# Substitutions in a minibinder against a DUF1631 domain-containing protein

The target, from a Betaproteobacteria bacterium: MEQQMASLQQLKLISAKRQQSVDPTQFRRFKLAGRLEDQIALAQAMLERRTYTKERVRSVRDASGMRSSVQVHTRVKPWWWVMENGKLALSIRYGSRVIALSPKSNAIECASLNDVVQALATVKAVVEAGELDAAITAVSEKVRAGFKA

The starting 78-residue minibinder: HEEEEEEEFTKQILEEIIHLMIFFEKAAEKGFSEDSLEDMEEFLEELLFEVKSHGASEEIYEFVEALLEIVEEILSAL

Predicted structure:
Amino acid sequence: MEQQMASLQQLKLISAKRQQSVDPTQFRRFKLAGRLEDQIALAQAMLERRTYTKERVRSVRDASGMRSSVQVHTRVKPWWWVMENGKLALSIRYGSRVIALSPKSNAIECASLNDVVQALATVKAVVEAGELDAAITAVSEKVRAGFKA
Amino acid sequence: HEEEEEEEFTKQILEEIIHLMIFFEKAAEKGFSEDSLEDMEEFLEELLFEVKSHGASEEIYEFVEALLEIVEEILSAL
């Protein structure tokens, strides 16, 4: 097998400066929205009696220092559980912490797994609209505080 | 001024890394809890974003990335 040497002359060379992209609040929304998509996919898989793992691409270095990419499958743990009354409770998590959904509420009552899917989709839209920014910042700060002791 | 902002940002990032390494050392001695690993993951993801967004050195970025991969590997084994 032969490796072909690349030539820079085949490329359109430019001078450019990468713009600063996303503020921390927008990043937190994006991150939580991705977690919510993982939960939706997990709930849908459970409804179909399938397993679900999250796929990630991981960059690794070999002994020579060369980077390569590998596919990694990560387990996703459900954010819901069965209550004593037989209904489901769904919490929205940031790390080990639960996000306050209102001043007095930290969970959503769902009658079924289908309701969990719908509740997760609603929360995702609320997050993307910025309506939970203060609550997300609060739990992020609690997480950070846990490492400063 | 841009140079002063870069120096102050680098100090903040290094301080956060030092605190995390102290926490990681203590946790390694007594065992990792799933809660602490989940919190580490969230914190490292935010730190990685901050490092990338403010253009800290590639060495700092790769170090934070390596820590995140270790935490995720430990979590996946639980």
């Amino acid at each position: 097998m032969e490796q072909q040497m690349a030539s820079l002359q085949q490329l359109k060379l430019i001078s450019a400066k990468r713009q600063q992209s996303v503020d921390p609040t927008q990043f937190r929304r994006f991150k939580l929205a991705g977690r919510l998509e993982d939960q939706i996919a997990l709930a849908q898989a459970m409804l179909e009696r399938r397993t679900y793992t999250k796929e990630r691409v991981r960059s690794v270095r070999d002994a020579s220092g060369m980077r390569s990419s590998v596919q990694v499958h990560t387990r996703v743990k459900p954010w819901w559980w069965v209550m004593e009354n037989g209904k489901l409770a769904l919490s929205i998590r940031y790390g080990s912490r639960v996000i306050a959904l209102s001043p007095k509420s930290n969970a959503i009552e769902c009658a079924s797994l289908n309701d969990v899917v719908q509740a997760l989709a609603t929360v995702k839209a609320v997050v993307e609209a910025g309506e939970l920014d203060a609550a997300i910042t609060a739990v992020s700060e609690k997480v950070r505080a846990g490492f400063k002791a | 001024h841009e140079e002063e902002e870069e120096e102050e940002f680098t100090k903040q990032i290094l301080e956060e890394i030092i605190h995390l390494m102290i926490f990681f050392e203590k946790a390694a001695e007594k065992g990792f809890s799933e809660d602490s690993l989940e919190d580490m993951e969230e914190f490292l993801e935010e730190l990685l974003f901050e490092v990338k967004s403010h253009g800290a050195s590639e060495e700092i970025y790769e170090f934070v990335e390596a820590l995140l991969e270790i935490v995720e590997e430990i979590l996946s084994a639980l």

The site is rich in positive charge. The binder's first helix lies against target Arg144 and Phe147. Its second runs past those residues, the Arg93–Ser96 loop, and a helix carrying Phe27, Arg28, Lys31 and Arg35. Its third faces strands bearing Arg56, Arg58, Arg61 and Arg67.

All structures and binding effects here are a prediction model's presumably reasonable guesses, not measurements. Each round makes its substitutions together in the binder, starting from the best design so far.

## Round 1: p.His19Trp, p.Glu34Gln, p.Asp35Gly, p.Phe49Met

In helix 1, His19 grazes target Phe147 and Lys148. In helix 2, Glu34 salt-bridges target Lys77, Asp35 rests on Ser96, and Phe49 covers Val22, Asp23, Pro24 and Phe27. With these substitutions, the binder is predicted to bind much as before, so the starting design stays.

Trp19 packs against its target neighbours and Gln34 hydrogen-bonds to Lys77, but Gly35 hardly reaches Ser96 and Met49 keeps only Val22 and Phe27. Gains and losses may cancel.

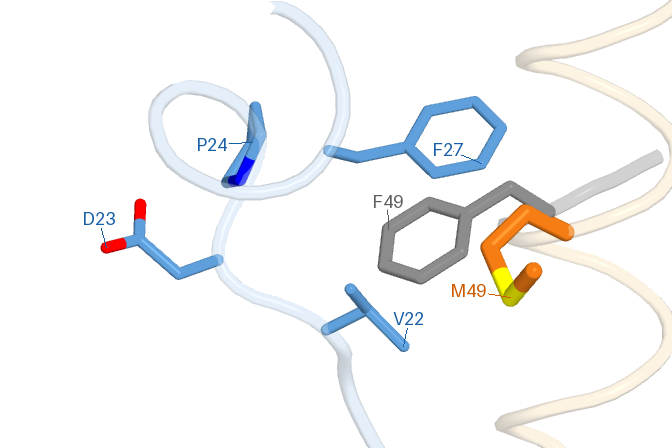
p.Phe49Met beside target Val22, Asp23, Pro24 and Phe27, with the old side chain gray, the new one orange and target residues blue. Only one of the repeated predictions is pictured each time, with dashes for its possible hydrogen bonds; the text counts only contacts that most of the models share.

## Round 2: p.Asp35Gly, p.Glu42Ser, p.Glu45Asn, p.Glu69Asp

Helix 2's Glu42 and Glu45 both salt-bridge target Lys31 and Arg35, and Glu42 also packs on Tyr94 and hydrogen-bonds to the Gly95 backbone. Asp35 touches target Ser96, while helix 3's Glu69 lies against Arg58. This form is predicted to perform worse than the starting design and is dropped.

Ser42 keeps only the Gly95 bond, Asn45 merely rests on Lys31, and Gly35 and Asp69 make glancing contact. Leaving target Lys31 and Arg35 without those acidic partners is the likely cost.

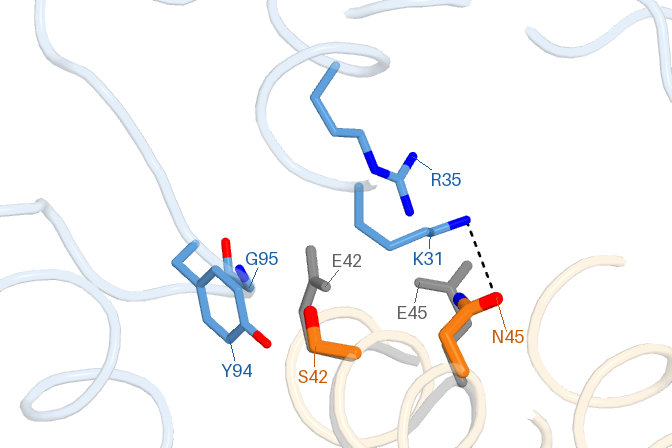
p.Glu42Ser and p.Glu45Asn with target Lys31, Arg35, Tyr94 and Gly95.

## Round 3: p.Phe23Tyr, p.Phe43Tyr, p.Glu72Leu, p.Ser76Asp

Phe23 (helix 1) and Phe43 (helix 2) pack on target Phe147, the latter also on Arg144. In helix 3, Glu72 salt-bridges target Arg56 and Ser76 has no steady partner. The predicted advantage goes to the variant, which becomes the best design so far.

Both tyrosines preserve the aromatic packing, and Leu72 still lies against Arg56. Asp76 gains a salt bridge and backbone hydrogen bonding with target Arg75. That new attachment could explain the gain, though no substitution is tested alone.

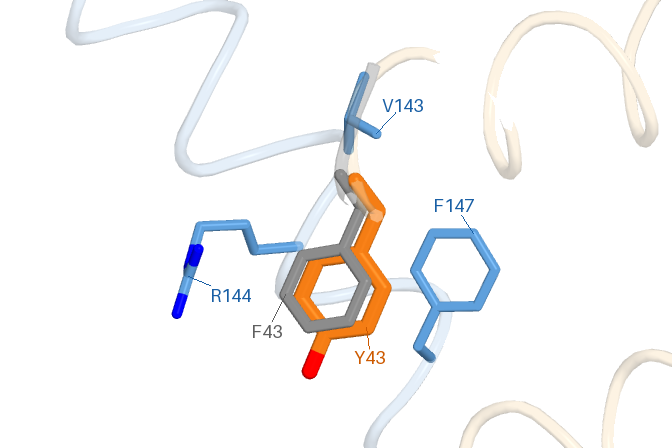
p.Phe43Tyr with target Val143, Arg144 and Phe147.

## Round 4: p.Glu38Thr, p.Ser53Asn, p.Glu69Pro, p.Leu72Arg

In helix 2, Glu38 salt-bridges target Arg93 and Ser53 is unengaged. Glu69 now pairs with target Arg56 and Arg58, and Leu72 rests on Arg56. The computed effect on binding is neutral, and nothing is kept.

Thr38 and Pro69 retain packing without salt bridges, and Arg72 brings like charge near Arg56. New links, from Asn53 to the target Val22 backbone and from binder Glu41 to Arg56, may compensate.

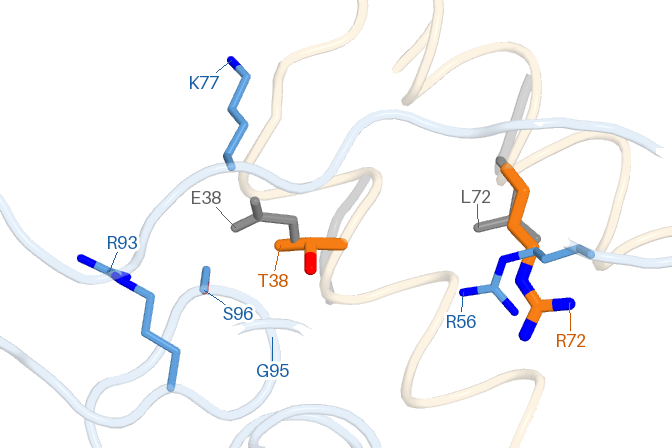
p.Glu38Thr and p.Leu72Arg with target Arg56, Lys77, Arg93, Gly95 and Ser96.

## Round 5: p.Phe9Leu, p.Leu20Phe, p.Leu75Gln, p.Leu78Gln

In helix 1, Phe9 has no steady target contact and Leu20 packs on target Phe147. Near the binder's C-terminus, Leu75 and Leu78 brush target Arg75. With these changes, recognition is expected to improve, and all four are carried forward.

Phe20 sets an aromatic ring against Phe147, which binder His19 now packs on too, while the other new residues make little or no contact. A snugger fit around Phe147 is plausible, but the credit belongs to the set.

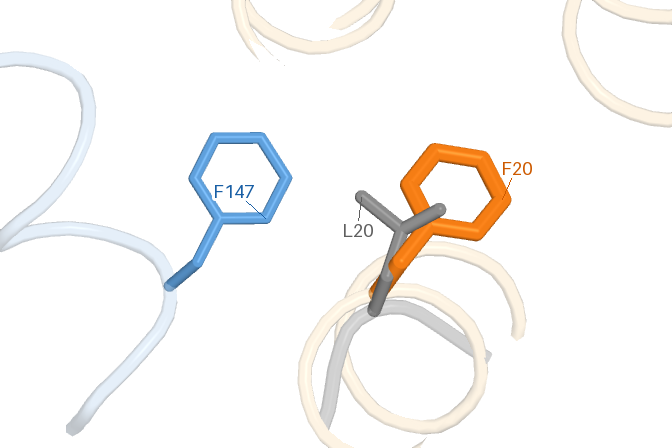
p.Leu20Phe with target Phe147.

## Round 6: p.Glu34Phe, p.Glu38Gln, p.Glu58Gln, p.Glu69Asp

Binder Glu34 and Glu38 salt-bridge target Lys77 and Arg93. In helix 3, Glu58 pairs with target Arg61, and Glu69 with Arg56 and Arg58. The modelled variant binds about as before and is not adopted.

Asp69 keeps its bridges, Phe34 and Gln38 retain only packing, and Gln58 lets go. The lost charge pairs seem dispensable, perhaps because water competes well for surface charges.

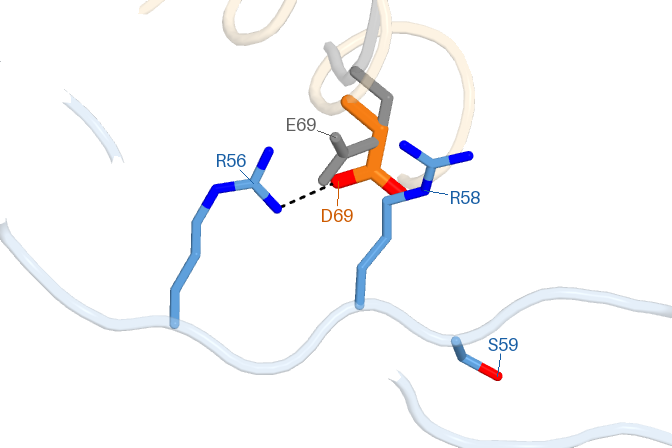
p.Glu69Asp with target Arg56, Arg58 and Ser59.

## Round 7: p.Met21Leu, p.Glu38Asp, p.Asp39Asn, p.Gln78Leu

Helix 2's Asp39 hydrogen-bonds to target Ser96 and packs on Val143 and Phe147, while Glu38 pairs with Arg93. Helix 1's Met21 has no steady partner, and Gln78 skims target Arg75. This form is predicted to perform on a par with the best design so far, which stays.

Asn39 reproduces the aspartate's contacts, suggesting that shape and hydrogen bonding matter more here than charge. Asp38 switches to target Lys77, and the leucines add nothing.

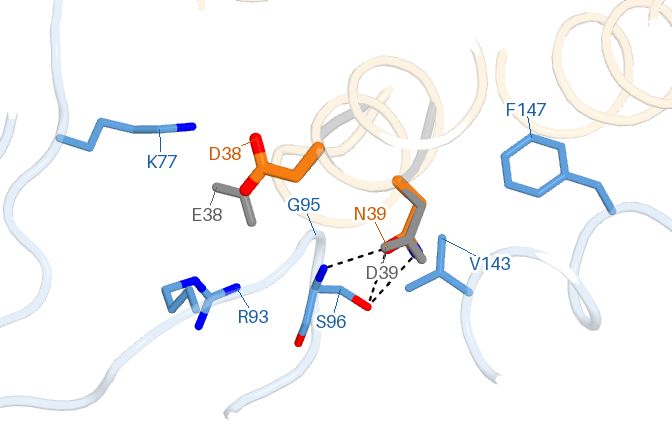
p.Asp39Asn and p.Glu38Asp with target Lys77, Arg93, Gly95, Ser96, Val143 and Phe147.

## Round 8: p.Phe20Met, p.Glu34Gln, p.Glu46Arg, p.Glu65Ile

Helix 2's Glu46 packs on target Phe27, salt-bridges Arg28 and hydrogen-bonds to Tyr94. Binder Phe20, Glu34 and Glu65 (helix 3) meet target Phe147, Lys77 and Arg67, respectively. The predicted comparison is a tie, so nothing changes.

Met20 and Gln34 keep their packing, while Ile65 disengages. Arg46 abandons the old partners to lie against like-charged target Arg144. The contacts don't explain why this is tolerated.

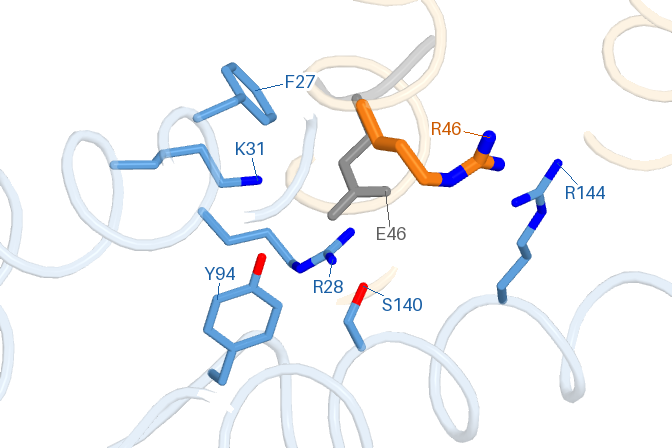
p.Glu46Arg with target Phe27, Arg28, Lys31, Tyr94, Ser140 and Arg144.

## Round 9: p.Glu16Ser, p.His19Asn, p.Glu41Gln, p.His54Asn

In helix 1, Glu16 salt-bridges target Arg144 and His19 packs on Phe147. In helix 2, Glu41 pairs with target Arg35 and His54 is unengaged. The expected effect on binding is neutral, and the set is left behind.

Ser16, Asn19 and Gln41 only graze the target, and Asn54 stays clear. Other binder acids also serve Arg144 and Arg35, which probably cushions the loss.

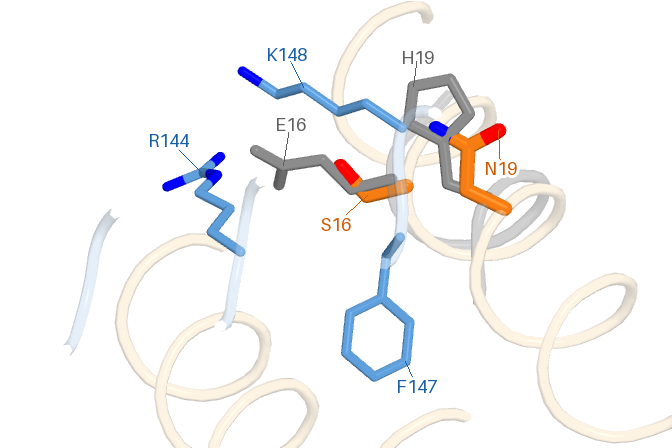
p.His19Asn and p.Glu16Ser with target Arg144, Phe147 and Lys148.

## Round 10: p.Asp35Ser, p.Met40Trp, p.Glu42Gln, p.Phe49Ile

Along helix 2, Asp35 now salt-bridges target Arg93, Met40 packs on Phe147, Glu42 links Lys31 and Arg35 to Tyr94 and Gly95, and Phe49 covers Val22 and Phe27. Recognition is predicted to deteriorate sharply, so the variant is discarded.

Gln42 retains only Tyr94 packing, Ser35 loses its bridge, and Trp40 scarcely meets Phe147 despite its size. Ile49 keeps the old contacts. Dismantling the Glu42 network is a likely cause, and a poorly fitting tryptophan may contribute.

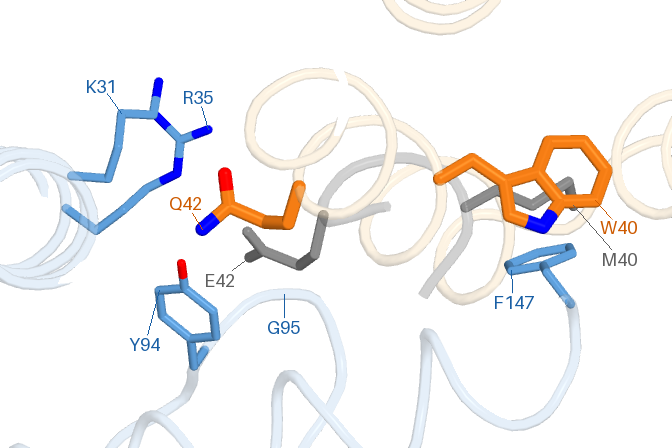
p.Glu42Gln and p.Met40Trp with target Lys31, Arg35, Tyr94, Gly95 and Phe147.

## Round 11: p.Glu38Asp, p.Asp39Phe, p.Glu41Arg, p.Glu42Asp

These helix 2 acids face the target's loop and adjoining helix: Glu38 meets Arg93, Asp39 bonds to Ser96, Glu41 meets Arg35, and Glu42 bridges Lys31 and Arg35. The modelled variant binds far more loosely and is dropped.

Phe39 loses the Ser96 hydrogen bonds, and Asp38 forms no bridge. The shorter Asp42 holds Lys31 but misses Arg35, which now faces like-charged binder Arg41. The combination probably undermines both attachments at once.

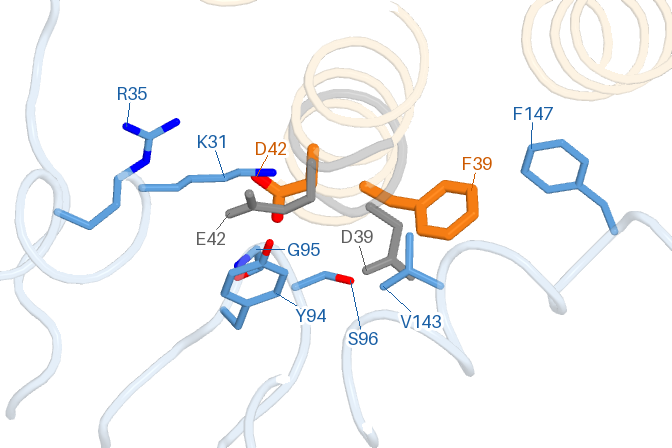
p.Glu42Asp and p.Asp39Phe with target Lys31, Arg35, Tyr94, Gly95, Ser96, Val143 and Phe147.

## Round 12: p.His19Asn, p.Glu41Gln, p.Glu62Asp, p.Leu72Lys

Binder His19, Glu41 and Leu72 contact target Phe147, Arg35 and Arg56, respectively, while helix 3's Glu62 salt-bridges Arg61 and Arg67. This form is predicted to match the best design so far and does not replace it.

Asn19 and Gln41 make only slight contact, Asp62 loses its partners, and Lys72 packs on Arg56 despite the shared charge. Helix 3's contacts appear forgiving.

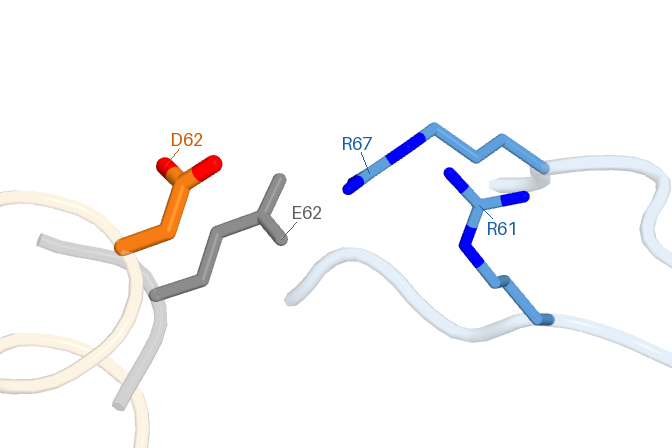
p.Glu62Asp with target Arg61 and Arg67.

## Round 13: p.Gln12Phe, p.Glu38Lys, p.Tyr43Arg, p.Glu46Tyr

Helix 1's Gln12 has no steady partner. Glu38 pairs with target Arg93, Tyr43 packs on Arg144 and Phe147, and Glu46 engages Phe27, Arg28 and Tyr94. The predicted advantage lies with the best design so far, which is retained.

Arg43 still packs but puts positive charge beside target Arg144, which loses its bridge to binder Glu50. Lys38 and Tyr46 give up salt bridges, and Phe12 only brushes Arg144. Shifting this much charge toward positive probably suits the basic site poorly.

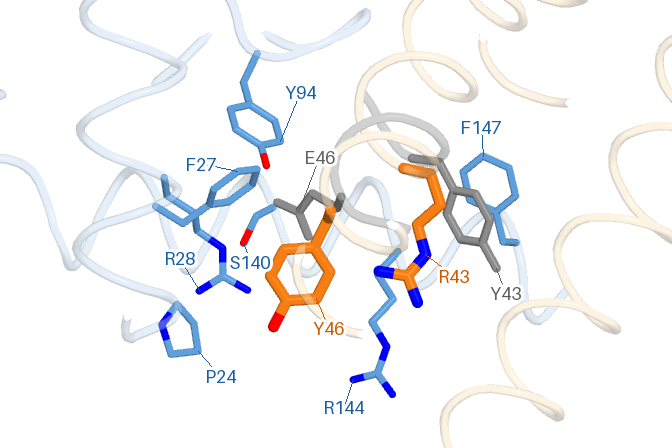
p.Glu46Tyr and p.Tyr43Arg with target Phe27, Arg28, Tyr94, Arg144 and Phe147.

## Round 14: p.Glu46Gln, p.Glu62Ala, p.Glu65Ser, p.Glu69Leu

Binder Glu46 salt-bridges target Arg28, while Glu62, Glu65 and Glu69 pair with the target's strand arginines. The computed effect on binding is neutral, and none is kept.

Gln46, Ala62 and Leu69 pack on target Phe27, Arg61 and Arg58, respectively, and Ser65 grazes Ser59. The old bridges seem to contribute little, although a new one from binder Glu41 to Arg56 may offset their loss.

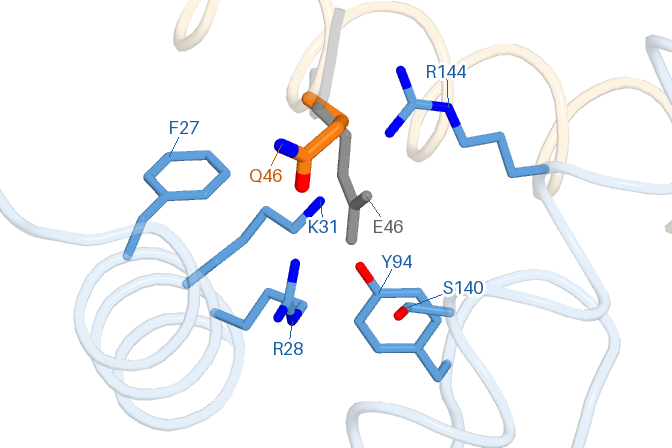
p.Glu46Gln with target Phe27, Arg28, Lys31, Tyr94, Ser140 and Arg144.

## Round 15: p.Phe20Lys, p.Glu34Gln, p.Glu50Asp, p.Leu72Trp

Phe20 and Leu72 pack on target Phe147 and Arg56. Glu34 and helix 2's Glu50 salt-bridge target Lys77 and Arg144. With these substitutions, recognition is expected to deteriorate greatly, and they are discarded.

Each new residue keeps its partner, with Gln34 hydrogen-bonding to Lys77, so the direct contacts explain little. However, binder His19 loses its packing on Phe147, and Tyr23 loses its packing on target Gly146. Charged Lys20 may disturb this hydrophobic cluster, though Asp50 or Trp72 could share the blame.

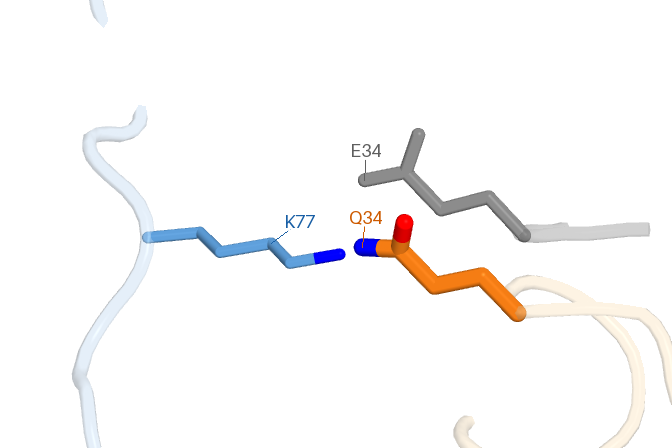
p.Glu34Gln with target Lys77.

## Round 16: p.Gln12Glu, p.Glu16Ser, p.His54Asn, p.Glu65Met

Binder Gln12 and His54 lack steady partners, while Glu16 and Glu65 salt-bridge target Arg144 and Arg67. The variant is predicted to bind as before, so the best design so far stands.

Glu12, Ser16 and Met65 make no steady contact, and Asn54 just brushes target Gln20. Both bridges again look redundant.

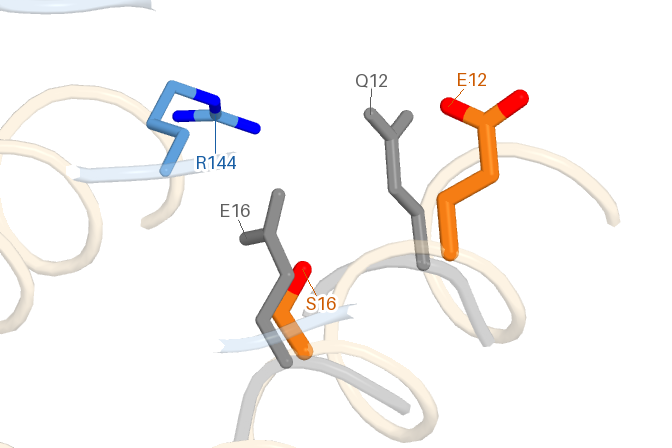
p.Glu16Ser and p.Gln12Glu with target Arg144.

## Round 17: p.Tyr23Ile, p.Asp39Gly, p.Glu42Asp, p.Gln78Glu

Tyr23 covers target Gly146 and Phe147, Asp39 bonds to Ser96, Glu42 bridges Lys31 and Arg35, and Gln78 skims Arg75. This form is predicted to perform far worse than the best design so far and is dropped.

Asp42 keeps both bridges this time, though it leaves Tyr94. Gly39 loses the hydrogen bonds and most packing, Ile23 misses Gly146, and Glu78 disengages. Removing the side chain at 39 looks costly, especially as glycine also tends to destabilize helices.

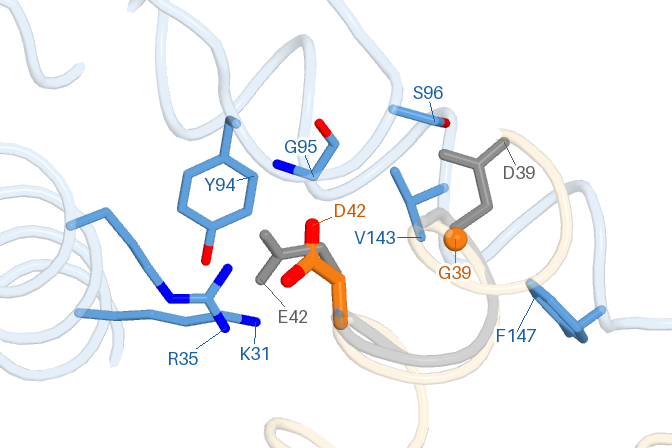
p.Glu42Asp and p.Asp39Gly with target Lys31, Arg35, Tyr94, Gly95, Ser96, Val143 and Phe147.

## Round 18: p.Tyr23Ala, p.Glu42Asp, p.Glu46Arg, p.Glu73Lys

Tyr23 packs on target Gly146 and Phe147. Glu42 salt-bridges target Lys31 and Arg35, Glu46 pairs with Arg28, and helix 3's Glu73 with Arg58. The predicted advantage goes to the best design so far, which stays.

Ala23 keeps only Phe147, and Asp42 loses Arg35 and Gly95. Arg46 and Lys73 sit near like-charged target Arg144 and Arg58. Since Arg46 is tolerated in round 8, the other changes are the stronger suspects.

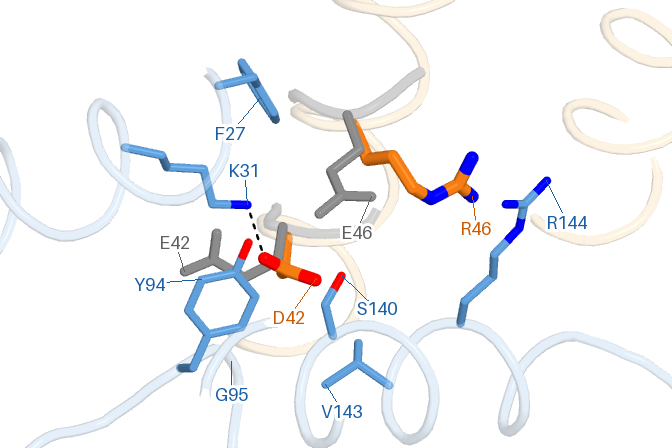
p.Glu42Asp and p.Glu46Arg with target Phe27, Lys31, Tyr94, Gly95, Val143 and Arg144.

## Round 19: p.Glu16Ser, p.Glu38Asp, p.Asp39Asn, p.Glu73Asn

Binder Glu16, Glu38 and Glu73 salt-bridge target Arg144, Arg93 and Arg58, respectively, and Asp39 hydrogen-bonds to Ser96. The computed effect on binding is neutral, and the set is not kept.

Ser16 disengages, Asp38 turns to target Lys77, and Asn73 hydrogen-bonds to Arg58. Asn39 again preserves the Ser96 bonds, which probably helps it stand in for aspartate.

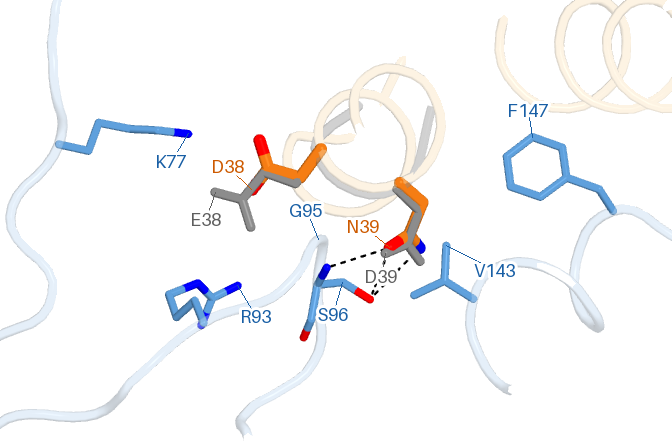
p.Asp39Asn and p.Glu38Asp with target Lys77, Arg93, Gly95, Ser96, Val143 and Phe147.

## The resulting design

The overall best combines the substitutions of rounds 3 and 5: HEEEEEEELTKQILEEIIHFMIYFEKAAEKGFSEDSLEDMEEYLEELLFEVKSHGASEEIYEFVEALLEIVLEIQDAQ

Its interface is confidently modelled, and it is predicted to bind far better than the starting design.

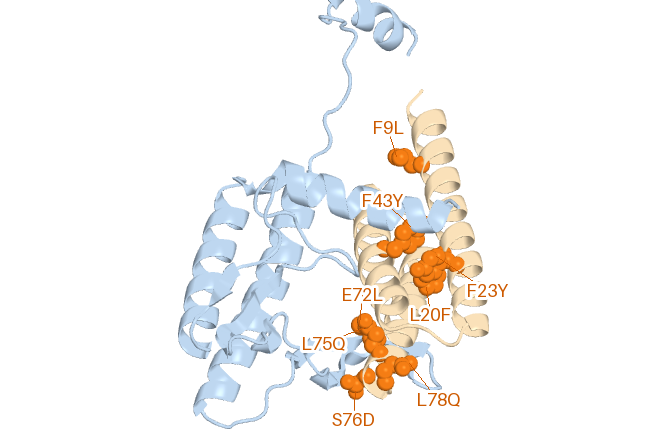
The final complex, with the target pale blue, the binder pale orange and side chains that differ from the start as orange spheres.

## What this target wants from a binder

The predictions favor uncharged packing around target Phe147, supplied by binder Phe20, Tyr23, Met40 and Tyr43, with methionine also tolerated at 20. They favor glutamate at 42, reaching target Lys31, Arg35, Tyr94 and Gly95: every variant replacing it fares worse, even with aspartate, although always alongside other changes. Position 39 suits aspartate or asparagine, compact side chains that hydrogen-bond to target Ser96. Asp76, at target Arg75, arrives in a favorable set but is never tested alone.

Binder acids at 16, 34, 38, 46, 58, 62, 65 and 69 appear replaceable. The predictions argue against stripping acids from around target Lys31 and Arg35, putting glycine or phenylalanine at 39, shrinking Tyr23, or placing positive charge at 20 or 43, with the caution that each lesson is inferred from combined substitutions.